The target is plastocyanin, a small copper protein that carries electrons in photosynthesis, from the green alga Tetradesmus obliquus. The site consisted mostly of loops, with acidic side chains lying near a stretch rich in glycine and alanine.

Target sequence: ANVKLGADSGALVFEPATVTIKAGDSVTWTNNAGFPHNIVFDEDAVPAGVNADALSHDDYLNAPGESYTAKFDTAGEYGYFCEPHQGAGMVGKVIVQ

Starting antibody Fv: VH: QVQLQESGPGLVKPSETLSLTCTVSGFLSRKDSYHWVRQAPGKGLEWLGVIFRSGLTFYNTPFTSRLTISVDTSKNQFSLKLSSVTAADTAVYYCARFKIDEGFHWGQGTLVTVSS VL: EIVLTQSPDFQSVTPKEKVTITCRASQSVGDNLHWYQQKPDQSPKLLIKHATELDSGIPSRFSGSGSGTDFTLTINSLEAEDAATYYCQQIYELPATFGQGTKLEIK

The predicted pose of the binder on its target:
Amino acid sequence: ANVKLGADSGALVFEPATVTIKAGDSVTWTNNAGFPHNIVFDEDAVPAGVNADALSHDDYLNAPGESYTAKFDTAGEYGYFCEPHQGAGMVGKVIVQ
Amino acid sequence: QVQLQESGPGLVKPSETLSLTCTVSGFLSRKDSYHWVRQAPGKGLEWLGVIFRSGLTFYNTPFTSRLTISVDTSKNQFSLKLSSVTAADTAVYYCARFKIDEGFHWGQGTLVTVSS
Amino acid sequence: EIVLTQSPDFQSVTPKEKVTITCRASQSVGDNLHWYQQKPDQSPKLLIKHATELDSGIPSRFSGSGSGTDFTLTINSLEAEDAATYYCQQIYELPATFGQGTKLEIK
């Protein structure tokens, strides 16, 4: 699955905000607009036993087209957000079936 | 109840480094952000920068060459260092925690005077 | 950088009167605009979050309105304890910014 970091309009969002994948599939986030961005998983909003820190990409994505890919093996819901854009409410969710 | 508390020297000599620590009650959270704001006597609020629990920072443009913010998650603390200070850096320094649904939660503030 | 411009800078007001303070952002912040009250020698105190939401424990005479670039803080019946400096603040994007402040005094 693919997620834009910032919409084409410049809106500070993950686009799409929610993706659904199967266990074992990956999500790729690609820097699109309004950088810098990062991808931080909420430790309280991931399935039990999942290491939110290990899934997170703490370092800024600063350049157009820069990307991060993560694989999701455990079924459940994964809440994440962009730290520099917390004030804008830039949040997302990965649903792993 | 005290949620954030600034500590550090109240007097700093010109050209030296201003150093402050903020102690946060409870644990530092990835969902929150940790900020320094200052207010010169009789002036408005000036945002200096932010650190996240991860250690990632963003500094206000005038301060990018002089400001370092750091975090110690084991002590639930974050810190400010501002180098090469002048009298213009005399201010009350606030640490603050930003929570998206609640805005800033402020410390009490500590006056730092830059004087010979 | 998003510049927040408040109006007025200063106002001398009579108790029981309605007071309106405006904040204009140089670009849209949606509803991500917050209002703080600061009394002398005190930390800022949150009044209104997300443009319109009254913070817990804040008297109902305070209200906020607006979205996008134009925001208003209203005090419907001014009390003596409302003499303070008021700031709008955004963190829709970094750097976070504050308005320059509006000082209210009691006549």

All structures and binding outcomes here were predicted computationally, not measured. Binder residues carry H: (heavy chain) or L: (light chain), target residues have no prefix, and numbering is sequential along each chain. Each variant was made from and compared with the reference, the best design so far.

## Variant 1

The mutations were R to Y at position H:53, F to W at H:58 and Y to E at L:92. H:R53 had formed a salt bridge with E43, H:F58 had grazed Y60, and L:Y92 had rested against L12 and A88.

The result was a predicted loss. H:W58 reached P36 and P84, but H:Y53 lost the bridge and L:E92 kept only A88. Removing positive charge and adding negative charge probably suited this acidic target poorly.

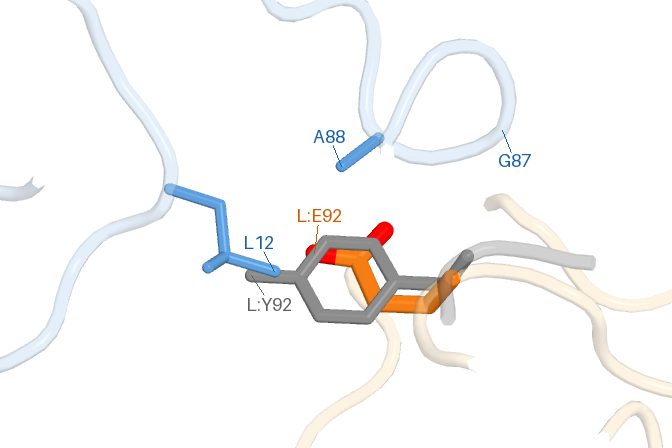
Y to E at L:92 near L12, G87 and A88, with the old side chain gray, the new one orange and target residues blue. Throughout, dashed lines are the polar contacts of just the one model drawn; the text counts only contacts that most of the models share.

## Variant 2

K to G at position H:31 accompanied I to T at L:91. The lysine had paired with D42 and touched F81; the isoleucine had brushed G87 and A88.

The pair was predicted to destabilize the complex slightly. The H:G31 backbone hydrogen-bonded to Q86, and L:T91 to the backbone of G87 and A88, perhaps not quite replacing the lysine's contacts.

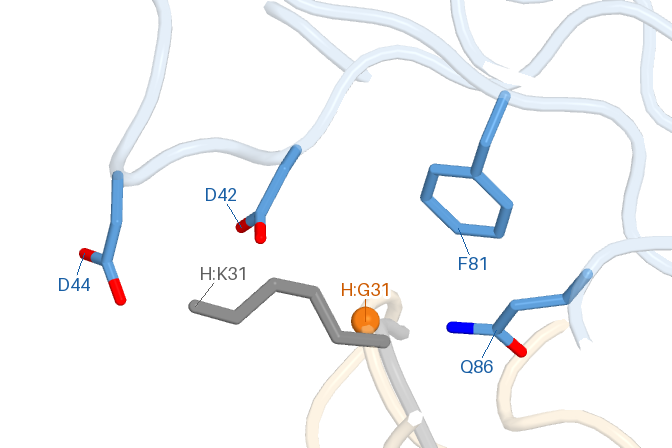
K to G at H:31, with D42, D44, F81 and Q86.

## Variant 3

F to N at position H:52 and R to K at H:53 replaced a ring lying against E83 and the arginine paired with E43.

A large predicted loss followed, and the binder could not be placed reliably. Losing the ring may have removed important packing, though neither mutation was tested alone.

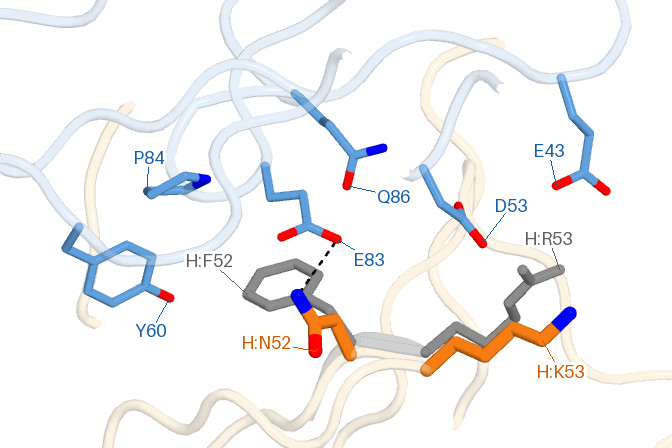
F to N at H:52 and R to K at H:53, with E43, D53, Y60 and E83.

## Variant 4

I to F at position H:100 changed a CDR-H3 residue resting on G87.

This was predicted to stabilize the complex and became the reference. H:F100 covered G87 and G89, while H:F98 settled against Q86 and G87. Glycines leave the backbone exposed, which probably suited a flat ring.

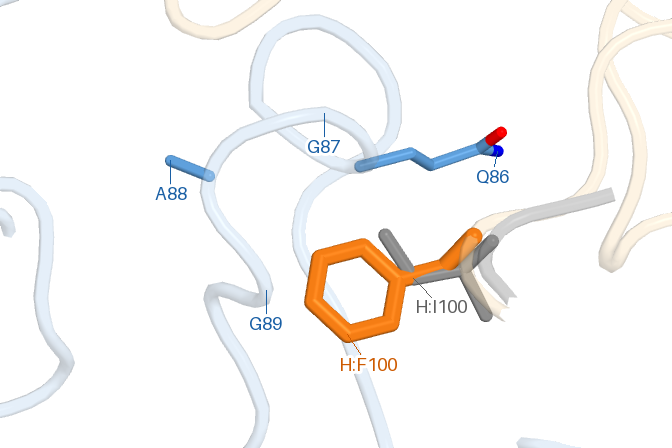
I to F at H:100, with Q86 through G89.

## Variant 5

This variant combined S to Y at position H:33, T to W at H:57 and Y to F at L:92. H:S33 had grazed Q86, the H:T57 backbone had hydrogen-bonded to Y60, and L:Y92 had contacted L12 and A88.

Together they gave a predicted loss. H:Y33 and L:F92 gained hydrogen bonds to the backbone of E83 and A88, respectively. However, the Y60 bond, the L12 contact and the recently gained CDR-H3 packing disappeared, possibly outweighing them.

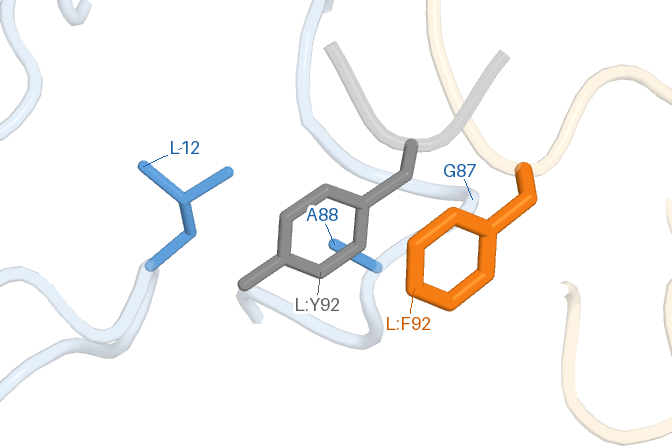
Y to F at L:92, with L12, G87 and A88.

## Variant 6

K to H at position H:31 came with F to Y at H:98 and E to I at L:93. H:K31 had bridged to D42 and D44, H:F98 had touched Q86 and G87, and L:E93 had lacked a steady partner.

The combination was predicted to destabilize the complex. H:H31 hydrogen-bonded to D42, H:Y98 kept only G87, and L:I93 skimmed L12. The lost salt bridges and Q86 packing may both have contributed.

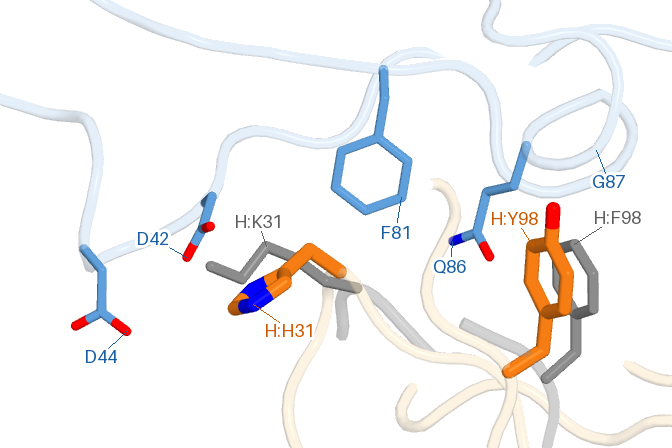
K to H at H:31 and F to Y at H:98, with D42, D44, Q86 and G87.

## Variant 7

F to N at position H:52 was paired with I to L at L:91. The ring had lain on E83, and the isoleucine had brushed G87 and A88.

The predicted loss was large, leaving no trustworthy binding geometry. The H:52 mutation, shared with variant 3, was the likelier cause.

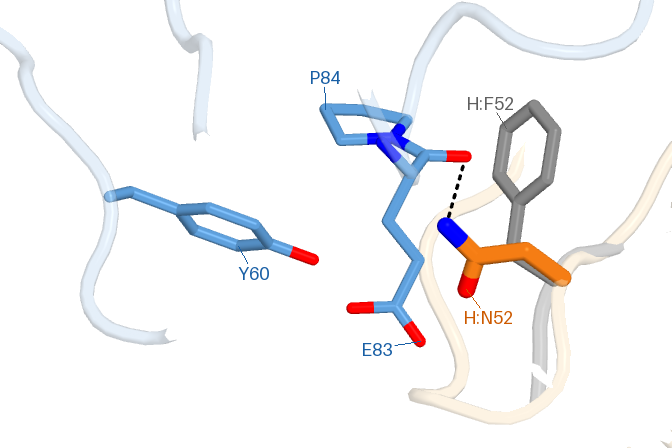
F to N at H:52, with Y60, E83 and P84, the old binder superimposed on the new pose.

## Variant 8

The mutations were K to G at position H:31, L to N at H:56 and F to I at H:58. H:K31 had engaged D42, D44 and F81, while H:L56 had leaned on Y60 and H:F58 had grazed it.

A predicted gain made this the reference. H:N56 kept Y60 and hydrogen-bonded to E83 and the D58 backbone. H:I58 met P84, and the H:G31 backbone bonded to Q86. Since the glycine had also appeared in a slight loss, the better-matched CDR-H2 contacts seemed the likelier explanation.

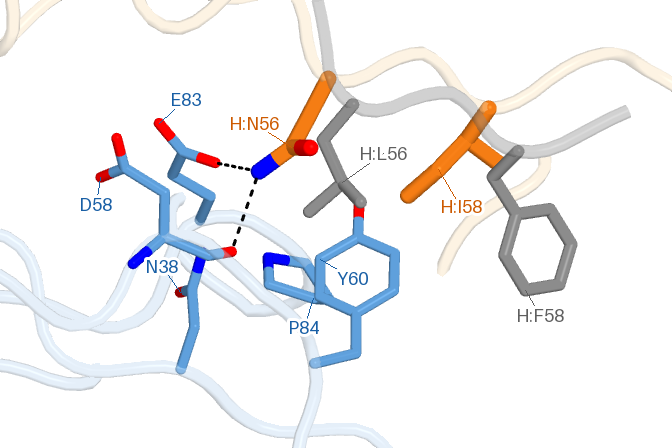
L to N at H:56 and F to I at H:58, with D58, Y60, E83 and P84.

## Variant 9

F to S at position H:100 removed the ring covering G87 through G89, and N to H at L:32 replaced a faint contact with G87 and A88.

Predicted stability was essentially unchanged, and the reference stayed. H:S100 only skimmed Q86, but H-bonds from L:H32 to the G87 and A88 backbone may have compensated.

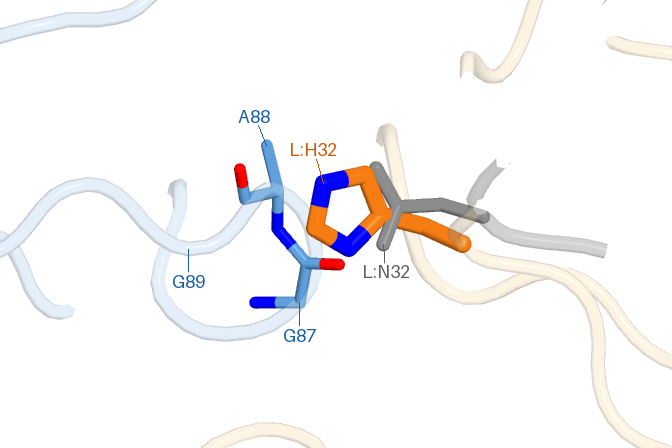
N to H at L:32, with G87, A88 and G89.

## Variant 10

G to F at position H:31 joined F to H at H:52. The glycine backbone had bonded to Q86, and the phenylalanine had pressed against E83.

These were predicted to destabilize the complex greatly, and no dependable pose emerged. Histidine may have been too polar at H:52, although the added bulk at H:31 could also have interfered.

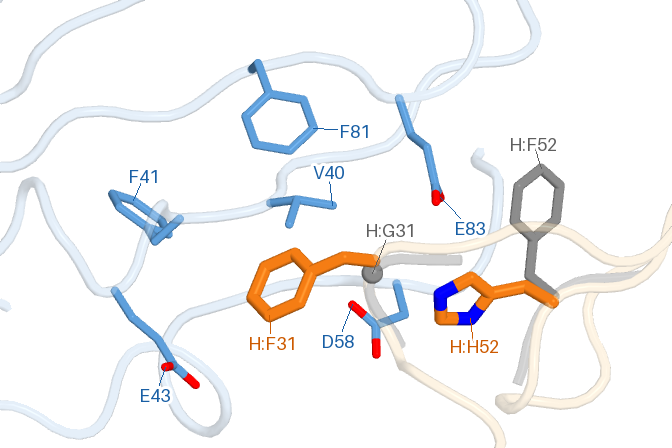
G to F at H:31 and F to H at H:52, with V40, F81 and E83, the old binder superimposed on the new pose.

## Variant 11

This variant carried L to Y at position H:28, G to N at H:31 and F to N at H:98. The old residues had, respectively, grazed E43, bonded to Q86, and rested on Q86 and G87.

The prediction was neutral, and nothing was kept. H:Y28 and H:N98 found no lasting partner, while H:N31 retained the Q86 bond and added F81. H:F100 shifted onto F81, Q86 and V91, perhaps covering for the missing ring.

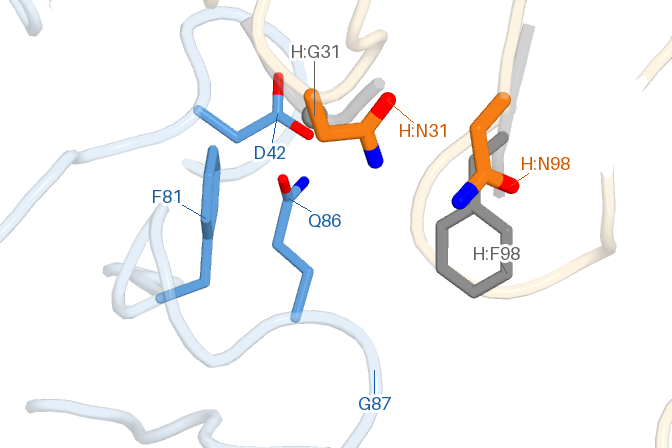
G to N at H:31 and F to N at H:98, with F81, Q86 and G87.

## Variant 12

G to L at position H:31 and I to L at H:58 altered the residues contacting Q86 and P84, respectively.

Neither gain nor loss was predicted, so the reference stood. H:L31 added D42 and F81, and H:L58 moved to Y60. The backbone bond to Q86 survived, which may explain the tolerance at H:31.

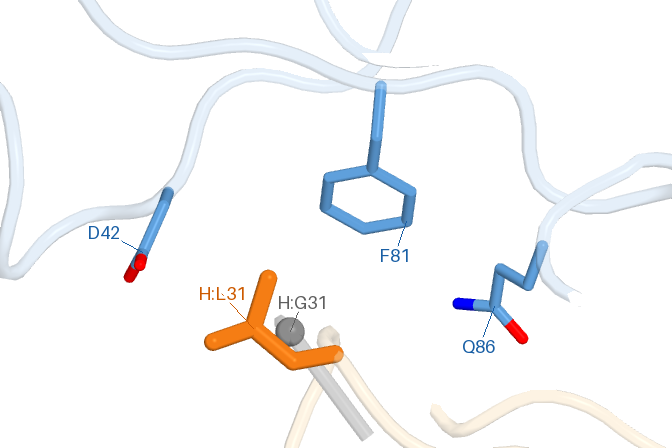
G to L at H:31, with D42, F81 and Q86.

## Variant 13

S to G at position H:33 accompanied I to T at L:91. The serine had hydrogen-bonded to Q86; the isoleucine had scarcely reached G87 and A88.

The predicted gain was slight, and both were carried forward. H:G33 only brushed Q86, but L:T91 bonded to the G87 and A88 backbone. A small hydroxyl-bearing residue plausibly suited that exposed loop.

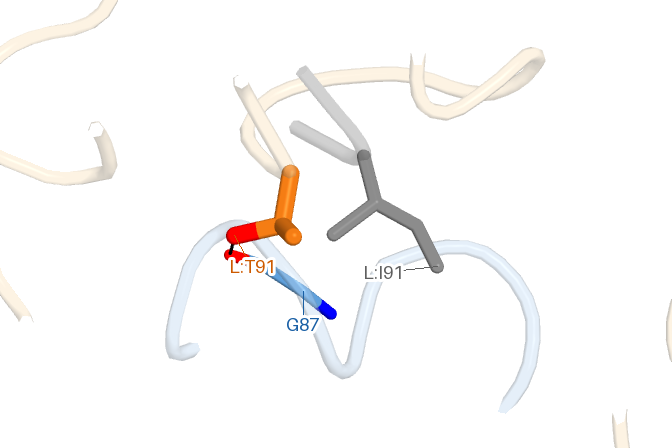
I to T at L:91, beside G87.

## Variant 14

The mutations were D to Y at position H:32, which had grazed Q86, and D to K at L:31, which had made no steady contact.

They were predicted to stabilize the complex, and the variant became the reference. Neither residue gained contacts, although H:F52 added F81. Contacts explained little; removing two acids and adding a base may have eased repulsion from the acidic target.

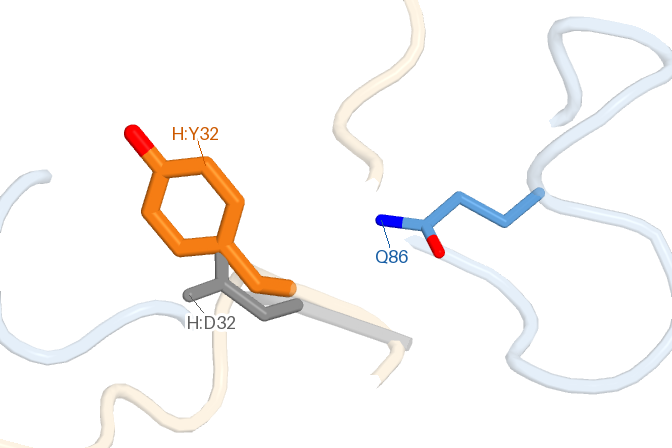
D to Y at H:32, beside Q86.

## Variant 15

K to R at position H:99 and F to Y at H:100 changed the lysine paired with D42 and the ring over G87 through G89.

With predicted stability about level, neither was adopted. H:Y100 preserved the packing. H:R99 lost the salt bridge, possibly offset by a new hydrogen bond from H:S29 to D42.

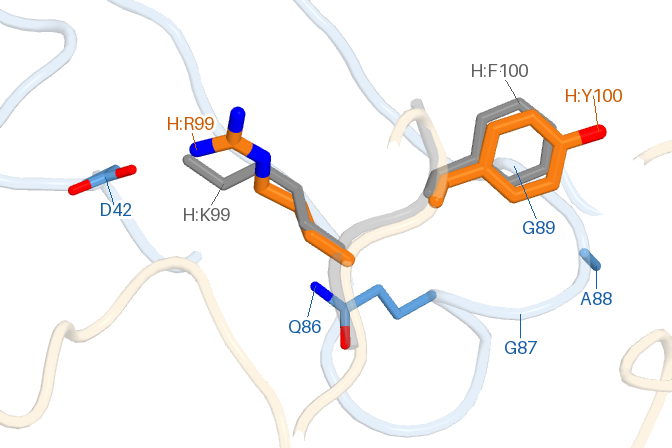
K to R at H:99 and F to Y at H:100, with D42 and Q86 through G89.

## Variant 16

T to I at position L:91 came with Y to R at L:92. The threonine had bonded to G87 and A88, and the tyrosine had touched L12 and A88.

No appreciable change was predicted, and the reference remained. L:I91 kept only packing against G87, and L:R92 against A88. The extra positive charge may have balanced the lost hydrogen bonds.

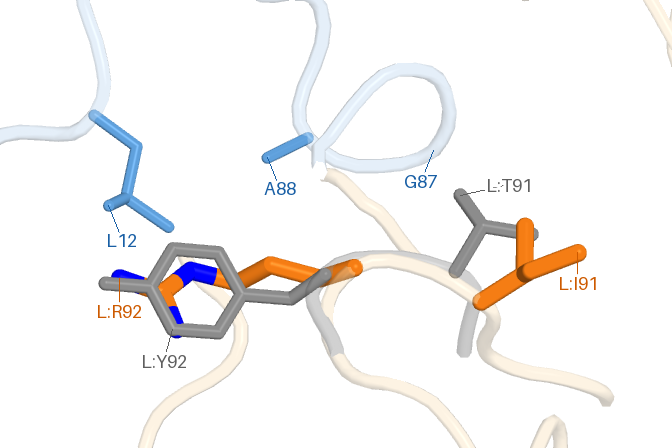
T to I at L:91 and Y to R at L:92, with L12, G87 and A88.

## Variant 17

S to H at position H:29 was combined with K to L at H:99. The serine had skimmed D42 through D44, and the lysine had bridged to D42.

This brought a predicted loss. H:H29 hydrogen-bonded to D44, but H:L99 merely grazed Q86. A hydrogen bond probably could not replace the charge pair and the other heavy-chain contacts lost with it.

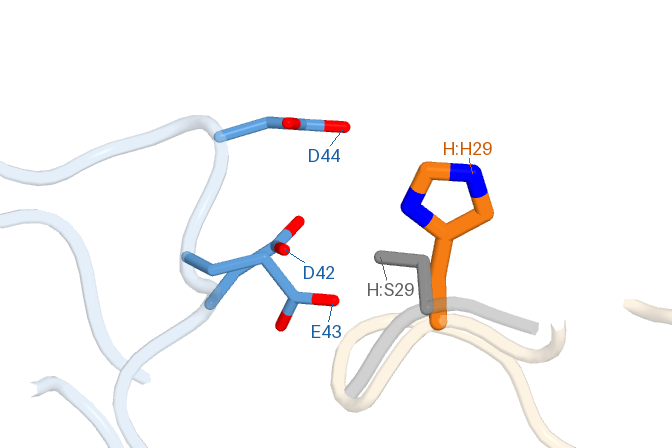
S to H at H:29, with D42, E43 and D44.

## Final design and lessons

Variant 14 was the best design, with a large predicted gain over the start and a confidently modelled interface. It carried H:G31, H:Y32, H:G33, H:N56, H:I58, H:F100, L:K31 and L:T91.

Final sequence: VH: QVQLQESGPGLVKPSETLSLTCTVSGFLSRGYGYHWVRQAPGKGLEWLGVIFRSGNTIYNTPFTSRLTISVDTSKNQFSLKLSSVTAADTAVYYCARFKFDEGFHWGQGTLVTVSS VL: EIVLTQSPDFQSVTPKEKVTITCRASQSVGKNLHWYQQKPDQSPKLLIKHATELDSGIPSRFSGSGSGTDFTLTINSLEAEDAATYYCQQTYELPATFGQGTKLEIK

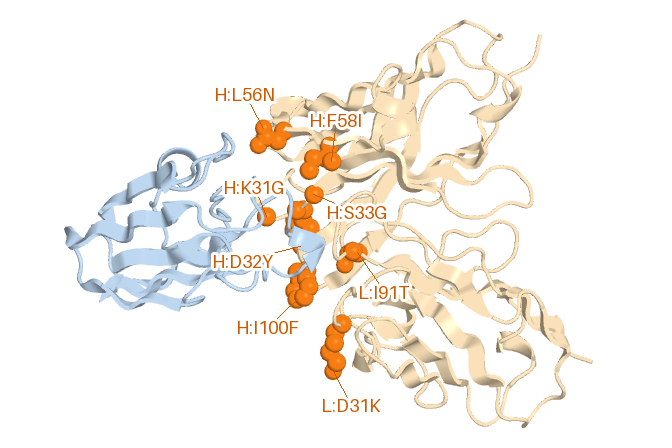
The final complex, with the target pale blue, the binder pale orange and side chains that differ from the start as orange spheres.

Most mutations came in groups, so individual roles remained inferences. The predictions favored basic residues facing the acidic patch: H:R30 at D53 and D58, H:R53 at E43 and D53, and H:K99 at D42. Around E83 they favored phenylalanine at H:52 and small hydrogen-bonding side chains at H:54 and H:56, with a hydrophobic H:58 nearby. The Q86 to G89 stretch was best matched by an aromatic ring at H:100 and polar partners for its backbone, such as L:T91, while H:31 tolerated glycine, asparagine or leucine.

The predictions argued against adding acids, giving up salt bridges without compensation and, above all, replacing H:F52, which accompanied every large predicted loss.